# Residue replacements in an antibody Fv against an ArsR family regulator

The target was an ArsR family transcriptional regulator from Nitrososphaeria.

Target sequence: MLIINNNELKQNILTALADKEMLKILNLSMYNSKSVNDLIRESDISYTTVYRKIKWLLDKELLVIDKINLSPEGKKFTTFRSVLRSIVIRYKQNEIIVEAEKNVDLIGKIGGHFFSIHNTM

Starting Fv, with heavy (HC) and light (LC) chains each numbered sequentially: VH: QVQLVQSGAEVKKPGASVKVSCKASGYSFKYLIIHWVRQAPGQRLEWMGWILAWNGETKYSQKFQGRVTITRDTSASTAYMELSSLRSEDTAVYYCAGGDLLAHPVDTFDYWGQGTLVTVSS VL: DIQMTQSPSTLSASVGDRVTITCRASQSISDVLAWYQQKPGKAPKLLIYDADILESGVPSRFSGSGSGTEFTLTISSLQPDDFATYYCQQGYIDPLTFGQGTKVEIK

A model of the two together, with the target as the first chain:
């Protein structure tokens, strides 16, 4: 478990957890690499919404591009994984403490401004 | 919309190297896959390789392996293609072309730079 | 590598004509084929992807068909803006490869 000290990252985690569709995207991609089409099919969320929320989650470093894959029909497509596996939020006395576990399978693929600028990673 | 703006035309001698830049705007650079494609006078388009902007991973056409290097600078929203050991047959217009890694499909060239003429002559 | 062969290489046509351009792949590429339009001194412009899906903003007179090894681009009623060179491109197997082009000229 890592303590998230960056205030912007804490707010982004809280925003994602409060959004039912983002939470479903993160949950579906936590242990398995998921494409846009997988997420649409398994979440019953529209393409436009999935695209926009994947973009936001990638921007906030809560989702990562895992790999480029080949479909049985020969089409290349991108798959995604959640950066975080377990998140614990404690609230007391106007203080929000966020603890998270990184998805260990992604150690070589996780990187960016939030995870490179603080010691909790 | 995404705009790709390339560096200007270059004249080189055989054996030299050239580095062409491709600056992206109007979209987050890290979600682009940037391809490099060239077109010699009167010839078909020829794919050279790609770079994933978010992590810098590259793939090169075997024809150009060892002579081409594709890089990017995320802070400048810019991709680069460097071609070494130039020959007269490398005279061509060099394009960067981009796709959205979040879109479907990934391998279409939705966005094109204006092209950079590289002339190799002695 | 997958060779892409277009026919014809040059096509003369009048405004209003129905134009058909064919593209043949040296092995099956499923439907992973795109069509581009290129005018002199300009970068190519995407028209069609996945063999038959029209790119946003492209006029409905353009259509594509085919799968496997044979593909067609059709312009149902040629307009003055359509005189250009057209390329097919496979995205099935690296290296990505293009056809030699079909130049559509005014007759």
């Amino acid at each position: 478990m890592l303590i998230i000290n960056n205030n912007e990252l804490k707010q982004n985690i809280l925003t994602a957890l409060a959004d039912k569709e983002m939470l479903k995207i993160l949950n579906l991609s936590m242990y398995n690499s998921k494409s846009v089409n997988d997420l649409i099919r398994e979440s019953d969320i529209s393409y436009t919404t999935v695209y926009r929320k994947i973009k936001w989650l990638l921007d906030k470093e809560l989702l990562v591009i895992d790999k480029i894959n080949l479909s049985p029909e020969g089409k290349k497509f991108t798959t995604f994984r959640s950066v975080l596996r377990s998140i614990v939020i404690r609230y007391k006395q106007n203080e929000i403490i966020v603890e998270a576990e990184k998805n260990v399978d992604l150690i070589g693929k996780i990187g960016g401004h939030f995870f490179s600028i603080h010691n909790t990673m | 919309q995404v705009q790709l703006v390339q560096s200007g035309a270059e004249v080189k001698k055989p054996g030299a190297s050239v580095k062409v830049s491709c600056k992206a705007s109007g979209y987050s650079f890290k979600y682009l896959i940037i391809h490099w494609v060239r077109q010699a006078p009167g010839q078909r388009l020829e794919w050279m390789g790609w770079i994933l902007a978010w992590n810098g991973e590259t793939k090169y056409s075997q024809k150009f392996q060892g002579r081409v290097t594709i890089t990017r600078d995320t802070s400048a929203s810019t991709a680069y293609m460097e071609l070494s050991s130039l020959r007269s047959e490398d005279t061509a217009v060099y394009y960067c072309a981009g796709g959205d890694l979040l879109a479907h499909p990934v391998d279409t060239f939705d966005y094109w730079g204006q092209g950079t003429l590289v002339t190799v002559s002695s | 590598d997958i060779q892409m062969t277009q026919s014809p290489s040059t096509l003369s046509a009048s405004v209003g004509d129905r134009v058909t351009i064919t593209c043949r792949a040296s092995q099956s590429i499923s439907d992973v084929l795109a069509w581009y339009q290129q005018k002199p001194g300009k970068a190519p412009k995407l028209l069609i992807y996945d063999a038959d899906i029209l790119e946003s903003g492209v006029p409905s007179r353009f259509s594509g068909s085919g799968s496997g090894t044979e593909f067609t681009l059709t312009i149902s009623s040629l307009q003055p803006d359509d005189f250009a060179t057209y390329y097919c491109q496979q995205g099935y197997i690296d290296p990505l490869t293009f056809g030699q082009g079909t130049k559509v000229e005014i007759k």

All structures and effects of sequence changes were inferred computationally, not measured.

## Trial 1: HC Tyr31 to His, Leu102 to Trp, Ala103 to Met, Val106 to Glu

HC Tyr31 lay against target Lys55, Leu58 and Asp59, forming hydrogen bonds there, while HC Leu102 contacted Tyr51, Lys55, Leu58 and Phe80. HC Ala103 grazed target Tyr51, and HC Val106 skirted Lys76 to Thr78.

In this mutant, predicted target binding was greatly diminished, and the starting design remained the parent sequence. No reliable pose emerged, although Trp may have been too bulky for the site holding HC Leu102.

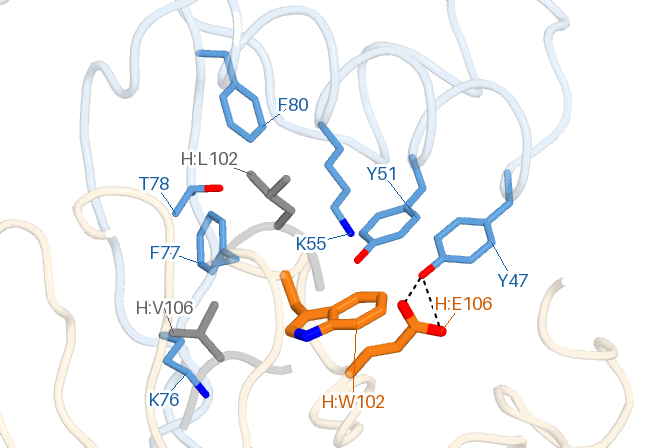
HC Leu102 to Trp and Val106 to Glu (old side chains gray, new orange), with target residues including Tyr51, Lys76 and Phe80 (blue). Only one of the repeated predictions is pictured each time, with dashes for its possible hydrogen bonds; the description keeps to bonds found in a majority of the models.

## Trial 2: HC Lys30 to Asn, Trp54 to Asp; LC Tyr92 to Asp

HC Lys30 touched target Asp59, HC Trp54 covered Val64 and Ile65, and LC Tyr92 rested on Gly74.

These replacements within the binding region were predicted to disfavor binding. The variant could not be placed confidently, but exchanging aromatic rings for carboxylates plausibly sacrificed nonpolar packing.

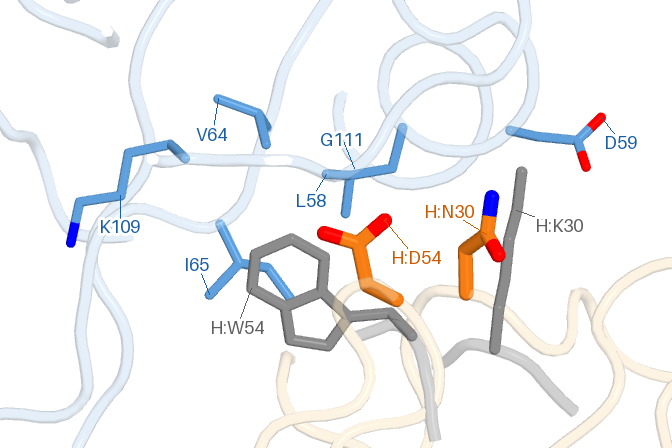
HC Trp54 to Asp and Lys30 to Asn, with target Asp59, Val64 and Ile65.

## Trial 3: HC Tyr31 to Glu, His104 to Thr; LC Asp50 to Gln

HC Tyr31 hydrogen-bonded to target Asp59, HC His104 brushed Asn37, and LC Asp50 formed a salt bridge with Lys75.

The substitutions reduced predicted affinity. The geometry was uncertain; repulsion from target Asp59 and loss of the salt bridge were both possible causes.

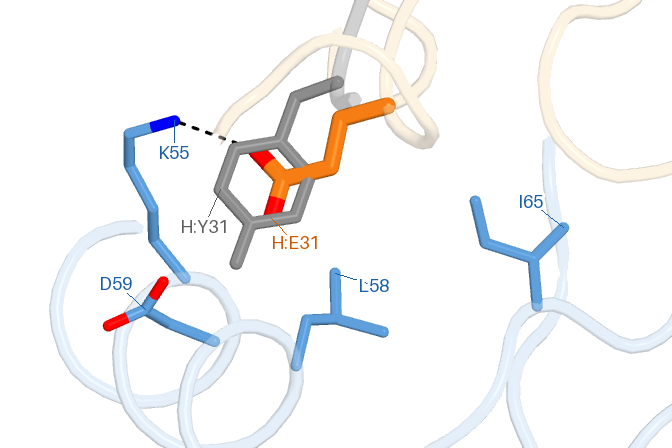
HC Tyr31 to Glu, with target Lys55, Leu58 and Asp59.

## Trial 4: HC Tyr31 to Phe, Leu101 to Glu; LC Asp50 to Trp

HC Leu101 contacted target Ile65 and bonded through its backbone to Thr78. HC Tyr31 and LC Asp50 engaged target Asp59 and Lys75, respectively.

The variant, modelled with the target, was seemingly a much weaker binder. It had no dependable pose, but adding charge beside target Ile65 while removing a partner of Lys75 may have been costly.

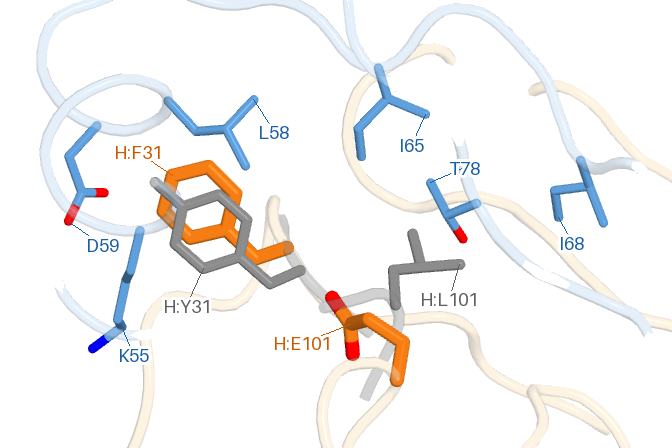
HC Tyr31 to Phe and Leu101 to Glu, overlaid on the parent pose, with target Asp59, Ile65 and Thr78.

## Trial 5: HC Tyr31 to Ile

HC Tyr31, which packed and hydrogen-bonded along the target helix at Lys55, Leu58 and Asp59, was replaced alone by Ile.

In this mutant, predicted binding was roughly preserved, and the parent sequence was retained. Ile kept contact with target Lys55 and Leu58 but made no hydrogen bonds. HC Lys30 gained a salt bridge with target Glu61, and HC Leu102 reached Ile54, so the tyrosine's bonds appeared either dispensable or compensated.

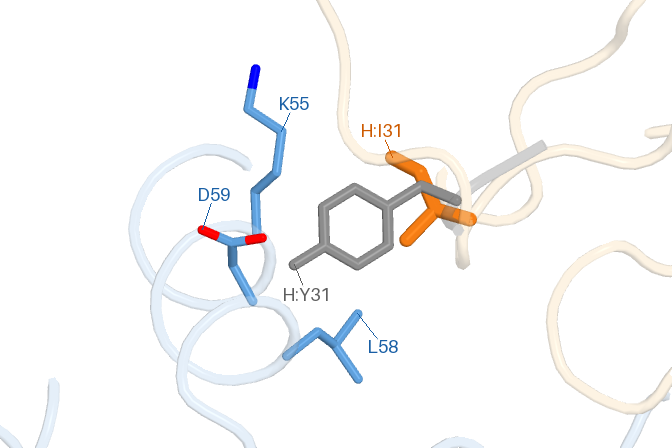
HC Tyr31 to Ile, with target Lys55, Leu58 and Asp59.

## Trial 6: HC Tyr31 to Lys, Leu102 to Phe, Ala103 to Gly

HC Tyr31 and Leu102 shared target Lys55 and Leu58, while HC Ala103 lay at the edge of Tyr51.

Together, these interface replacements strongly disfavored computed binding, leaving no trustworthy pose. The new Lys may have repelled target Lys55, Phe may have fitted poorly, or Gly may have loosened the loop.

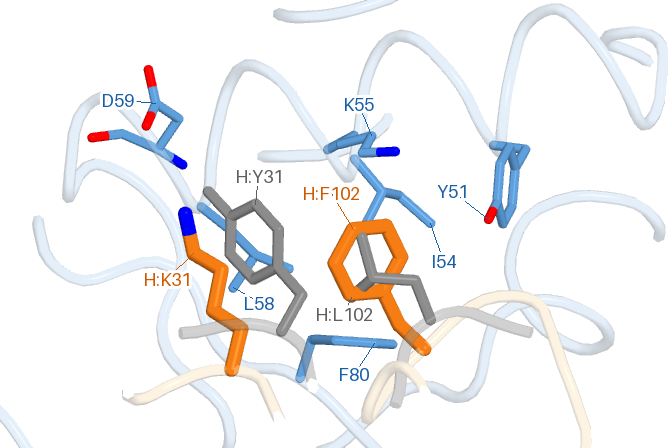
HC Leu102 to Phe and Tyr31 to Lys, with target Tyr51, Lys55, Leu58 and Phe80.

## Trial 7: HC Asp107 to Asn

HC Asp107, in CDR-H3, lay against target Lys76 and formed a salt bridge with it.

The Asn substitution enhanced predicted affinity and entered the parent sequence. Asn hydrogen-bonded to the backbone of target Gly74 and Lys76 and packed against Lys75 and Lys76. HC Val106 gained a main-chain bond with target Lys76, and LC Tyr92 reached Glu73, although LC Ser30 lost its bond there. Unlike a carboxylate, an amide can donate hydrogen bonds, which probably suited this strand's backbone.

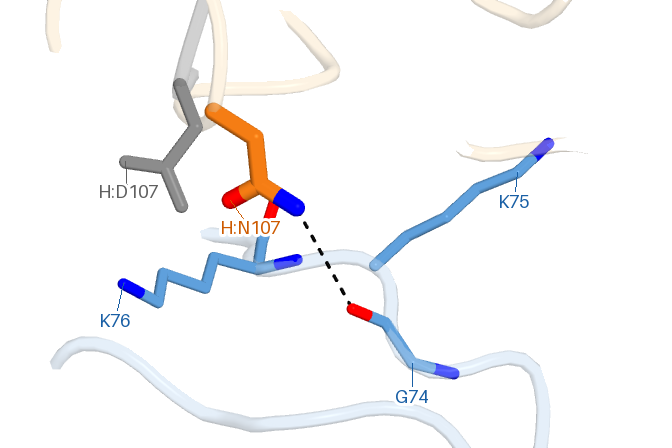
HC Asp107 to Asn, with target Gly74, Lys75 and Lys76.

## Trial 8: HC Trp54 to Phe, Leu102 to Ile, Val106 to Leu; LC Ser30 to Asn

HC Trp54 touched target Ile65, HC Leu102 sat between the helix and Phe80, and HC Val106 paired with Lys76. LC Ser30 scarcely reached target Glu73.

The modelled variant was seemingly a stronger binder and became the parent sequence. HC Phe54 and Ile102 kept their predecessors' contacts. HC Leu106 extended to target Ile68 and Phe77, and LC Asn30 bonded to the Glu73 backbone. Their longer reach may have helped, although neither replacement was tested alone.

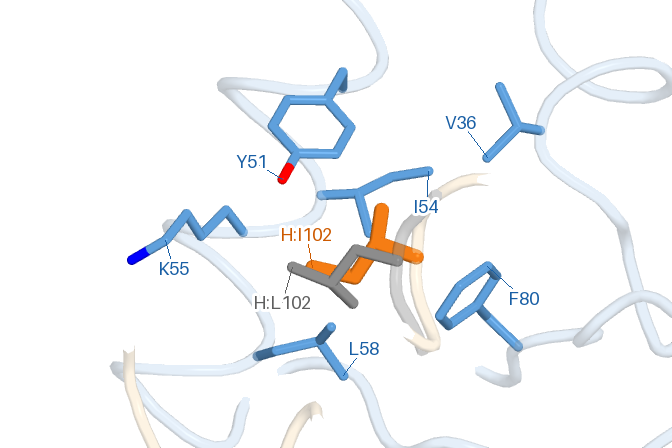
HC Leu102 to Ile, with target Tyr51, Lys55, Leu58 and Phe80.

## Trial 9: HC Phe54 to Trp, His104 to Asn; LC Asp31 to Gln, Gly91 to Ala

HC Phe54 and His104 contacted target Ile65 and Phe77, respectively. LC Asp31 formed a salt bridge with target Lys75, and LC Gly91 grazed Gly74.

In this mutant, predicted binding was diminished. HC Trp54 still met target Ile65, but the other new residues made no persistent contact, and HC Asn107 lost its bonds to the target backbone. A looser hold on the strand was the likely cause.

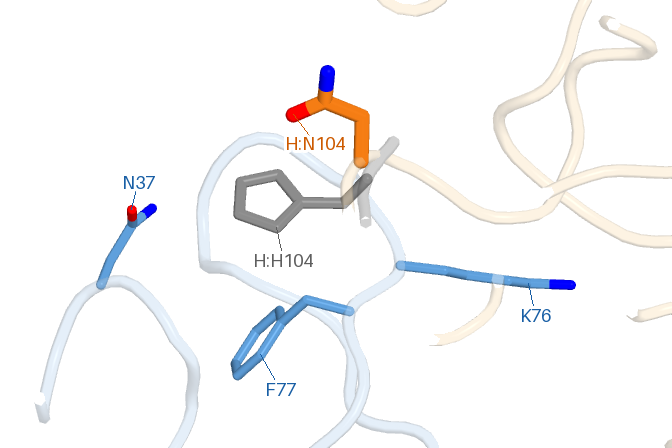
HC His104 to Asn, with target Asn37, Lys76 and Phe77.

## Trial 10: HC Ile102 to Thr, His104 to Arg, Asn107 to Phe; LC Leu96 to Gly

HC Ile102 contacted the target helix and Phe80, HC His104 touched Phe77, and HC Asn107 bonded to Gly74 and Lys76. LC Leu96 brushed target Lys76.

These changes within the binding region were predicted to disfavor binding. HC Thr102 hydrogen-bonded to target Lys55 but packed only against Phe80. HC Arg104 grazed target Asn37, HC Phe107 and LC Gly96 disengaged, and HC Leu106 lost its backbone pairing. New polar links from HC Tyr27 and Asp100 to target Lys55 apparently could not compensate.

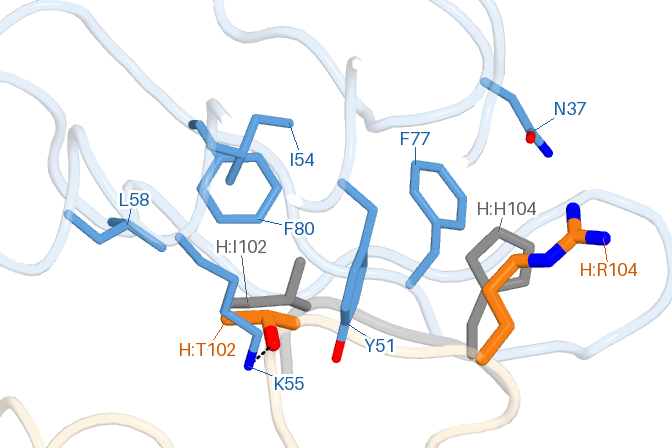
HC Ile102 to Thr and His104 to Arg, with target Asn37, Lys55, Phe77 and Phe80.

## Trial 11: HC Lys30 to Thr, Ile102 to Leu; LC Ile53 to Asn

HC Lys30 lightly touched target Leu58, Asp59 and Ile65, while HC Ile102 contacted Tyr51, Lys55, Leu58 and Phe80. LC Ile53 had no stable target partner.

The substitutions enhanced predicted affinity and were carried forward. HC Leu102 kept the same partners, HC Thr30 grazed target Ile65, and LC Asn53 remained unengaged. HC Leu101 lost its packing against target Ile65. These contacts did not explain the gain.

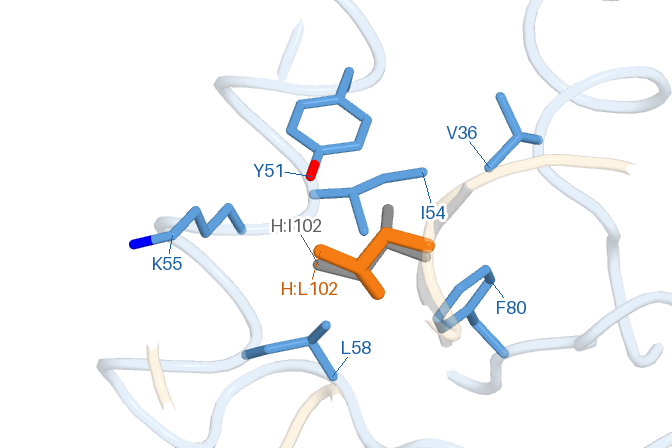
HC Ile102 to Leu, with target Tyr51, Lys55, Leu58 and Phe80.

## Trial 12: HC Phe54 to Ile

HC Phe54, in CDR-H2, rested on target Ile65.

The Ile variant, modelled in complex, was seemingly a weaker binder. Ile touched both target Leu58 and Ile65, but HC Tyr27 lost packing against Lys55, and HC Leu102 against Leu58. HC Tyr31 shifted a bond from the backbone of target Asp59 to that of Lys55. A flat ring may have seated the neighboring loops better than a branched side chain.

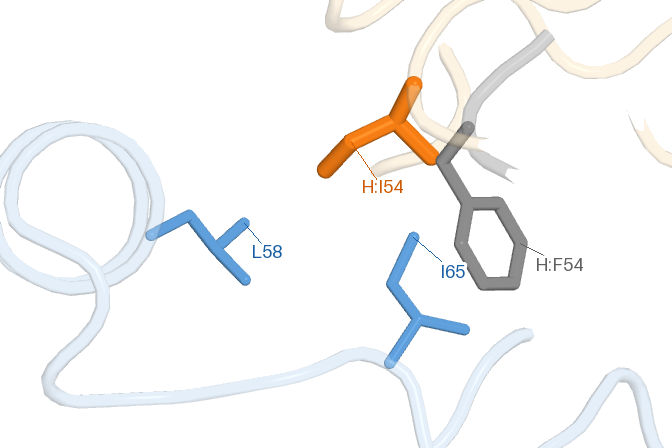
HC Phe54 to Ile, with target Leu58 and Ile65.

## Trial 13: HC Tyr27 to His, Leu102 to Lys; LC Tyr92 to Phe, Asp94 to Phe

HC Tyr27 hydrogen-bonded to target Tyr51 and, like HC Leu102, contacted Lys55. LC Tyr92 covered target Glu73 and Gly74, and LC Asp94 formed a salt bridge with Lys76.

In this mutant, computed binding was sharply diminished, and no credible pose was found. A positive charge in the largely nonpolar site beside target Lys55 may have contributed, as may removal of the salt bridge.

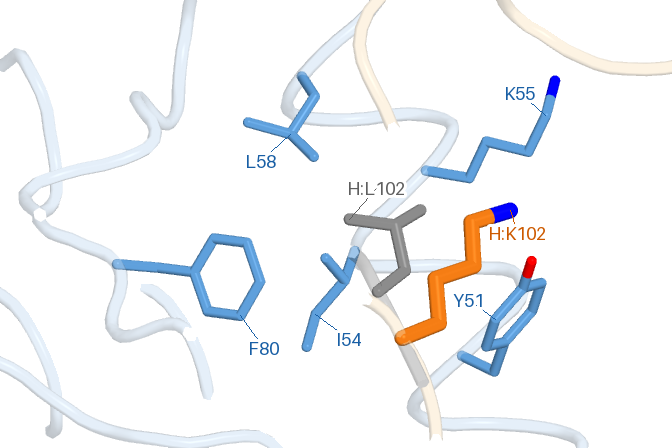
HC Leu102 to Lys, overlaid on the parent pose, with target Tyr51, Lys55, Leu58 and Phe80.

## Trial 14: HC Ser28 to Thr, Ala103 to Thr; LC Val32 to Ile

HC Ser28 made no lasting contact, HC Ala103 skirted target Tyr47 and Tyr51, and LC Val32 lay against Gly74 and Lys75.

These enlargements around the binding region disfavored predicted binding. Both threonines made only marginal contact, LC Ile32 lost target Gly74, and HC Asp100 stopped packing against Tyr51. The interface may have had little room for added bulk.

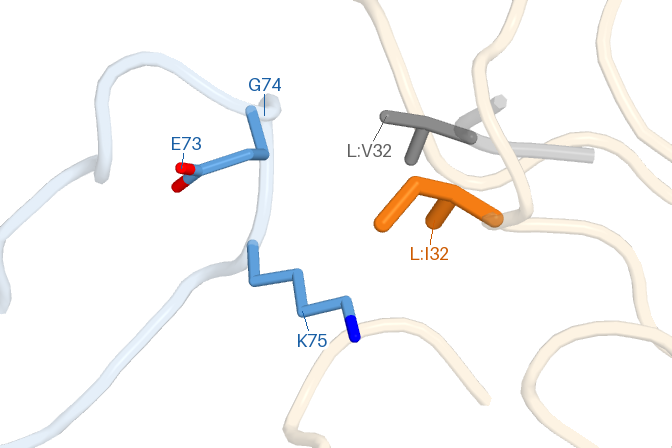
LC Val32 to Ile, with target Glu73, Gly74 and Lys75.

## Trial 15: HC Tyr31 to Asp, Leu102 to Ile, His104 to Gly, Asp110 to Phe

HC Tyr31 and Leu102 engaged the target helix, HC His104 touched Phe77, and HC Asp110 had no consistent target contact.

The substitutions greatly reduced predicted affinity. HC Asp31 traded the tyrosine's contacts for a salt bridge with target Lys55, HC Ile102 kept its partners, and HC Gly104 and Phe110 were unengaged. HC Leu106 and Asn107 lost bonds to target Lys76 and Gly74, respectively, suggesting disruption at both helix and strand.

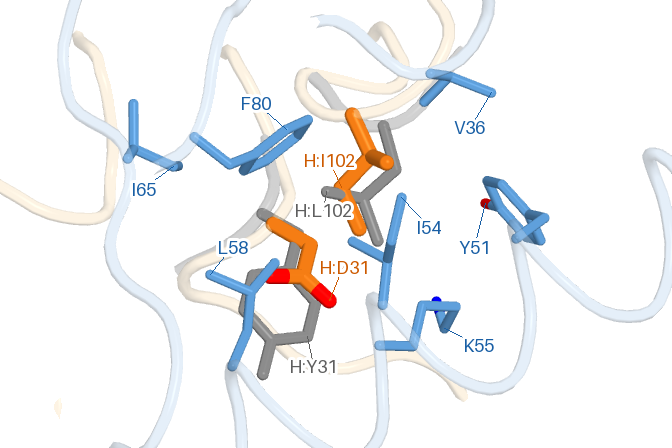
HC Leu102 to Ile and Tyr31 to Asp, with target Tyr51, Lys55, Leu58 and Phe80.

## Final design and predicted preferences

The trial 11 variant was best overall, with far better predicted binding than the start and a moderately confident interface. It carried HC Lys30 to Thr, Trp54 to Phe, Val106 to Leu and Asp107 to Asn, with LC Ser30 to Asn and Ile53 to Asn.

Final sequence: VH: QVQLVQSGAEVKKPGASVKVSCKASGYSFTYLIIHWVRQAPGQRLEWMGWILAFNGETKYSQKFQGRVTITRDTSASTAYMELSSLRSEDTAVYYCAGGDLLAHPLNTFDYWGQGTLVTVSS VL: DIQMTQSPSTLSASVGDRVTITCRASQSINDVLAWYQQKPGKAPKLLIYDADNLESGVPSRFSGSGSGTEFTLTISSLQPDDFATYYCQQGYIDPLTFGQGTKVEIK

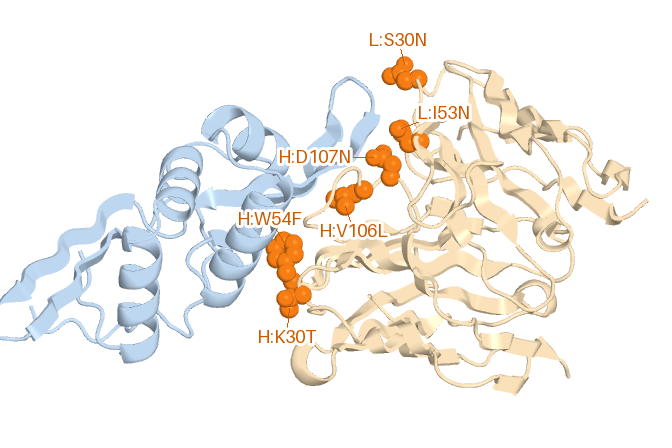
The final complex, with the target pale blue, the binder pale orange and side chains differing from the start as orange spheres.

Along the target strand from Gly74 to Phe77, the predictions favored backbone hydrogen bonding by Asn at HC 107, the only gain isolated to one replacement. HC His104 and Leu106 packed against target Phe77, LC Asp31 and Asp50 paired with Lys75, and LC Asp94 paired with Lys76.

Around the target helix, they favored a medium-sized aliphatic residue at HC 102 (Leu or Ile) and nonpolar packing at HC 31 (Tyr or Ile), with HC Tyr27 and Asp100 hydrogen-bonding to target Tyr51. At HC 54, against target Ile65, Phe was preferred to Ile.

The changes to avoid, inferred only from combined replacements, were charge at HC 31, aromatic or polar residues at HC 102, loss of HC His104, and removal of the LC carboxylates facing the target lysines.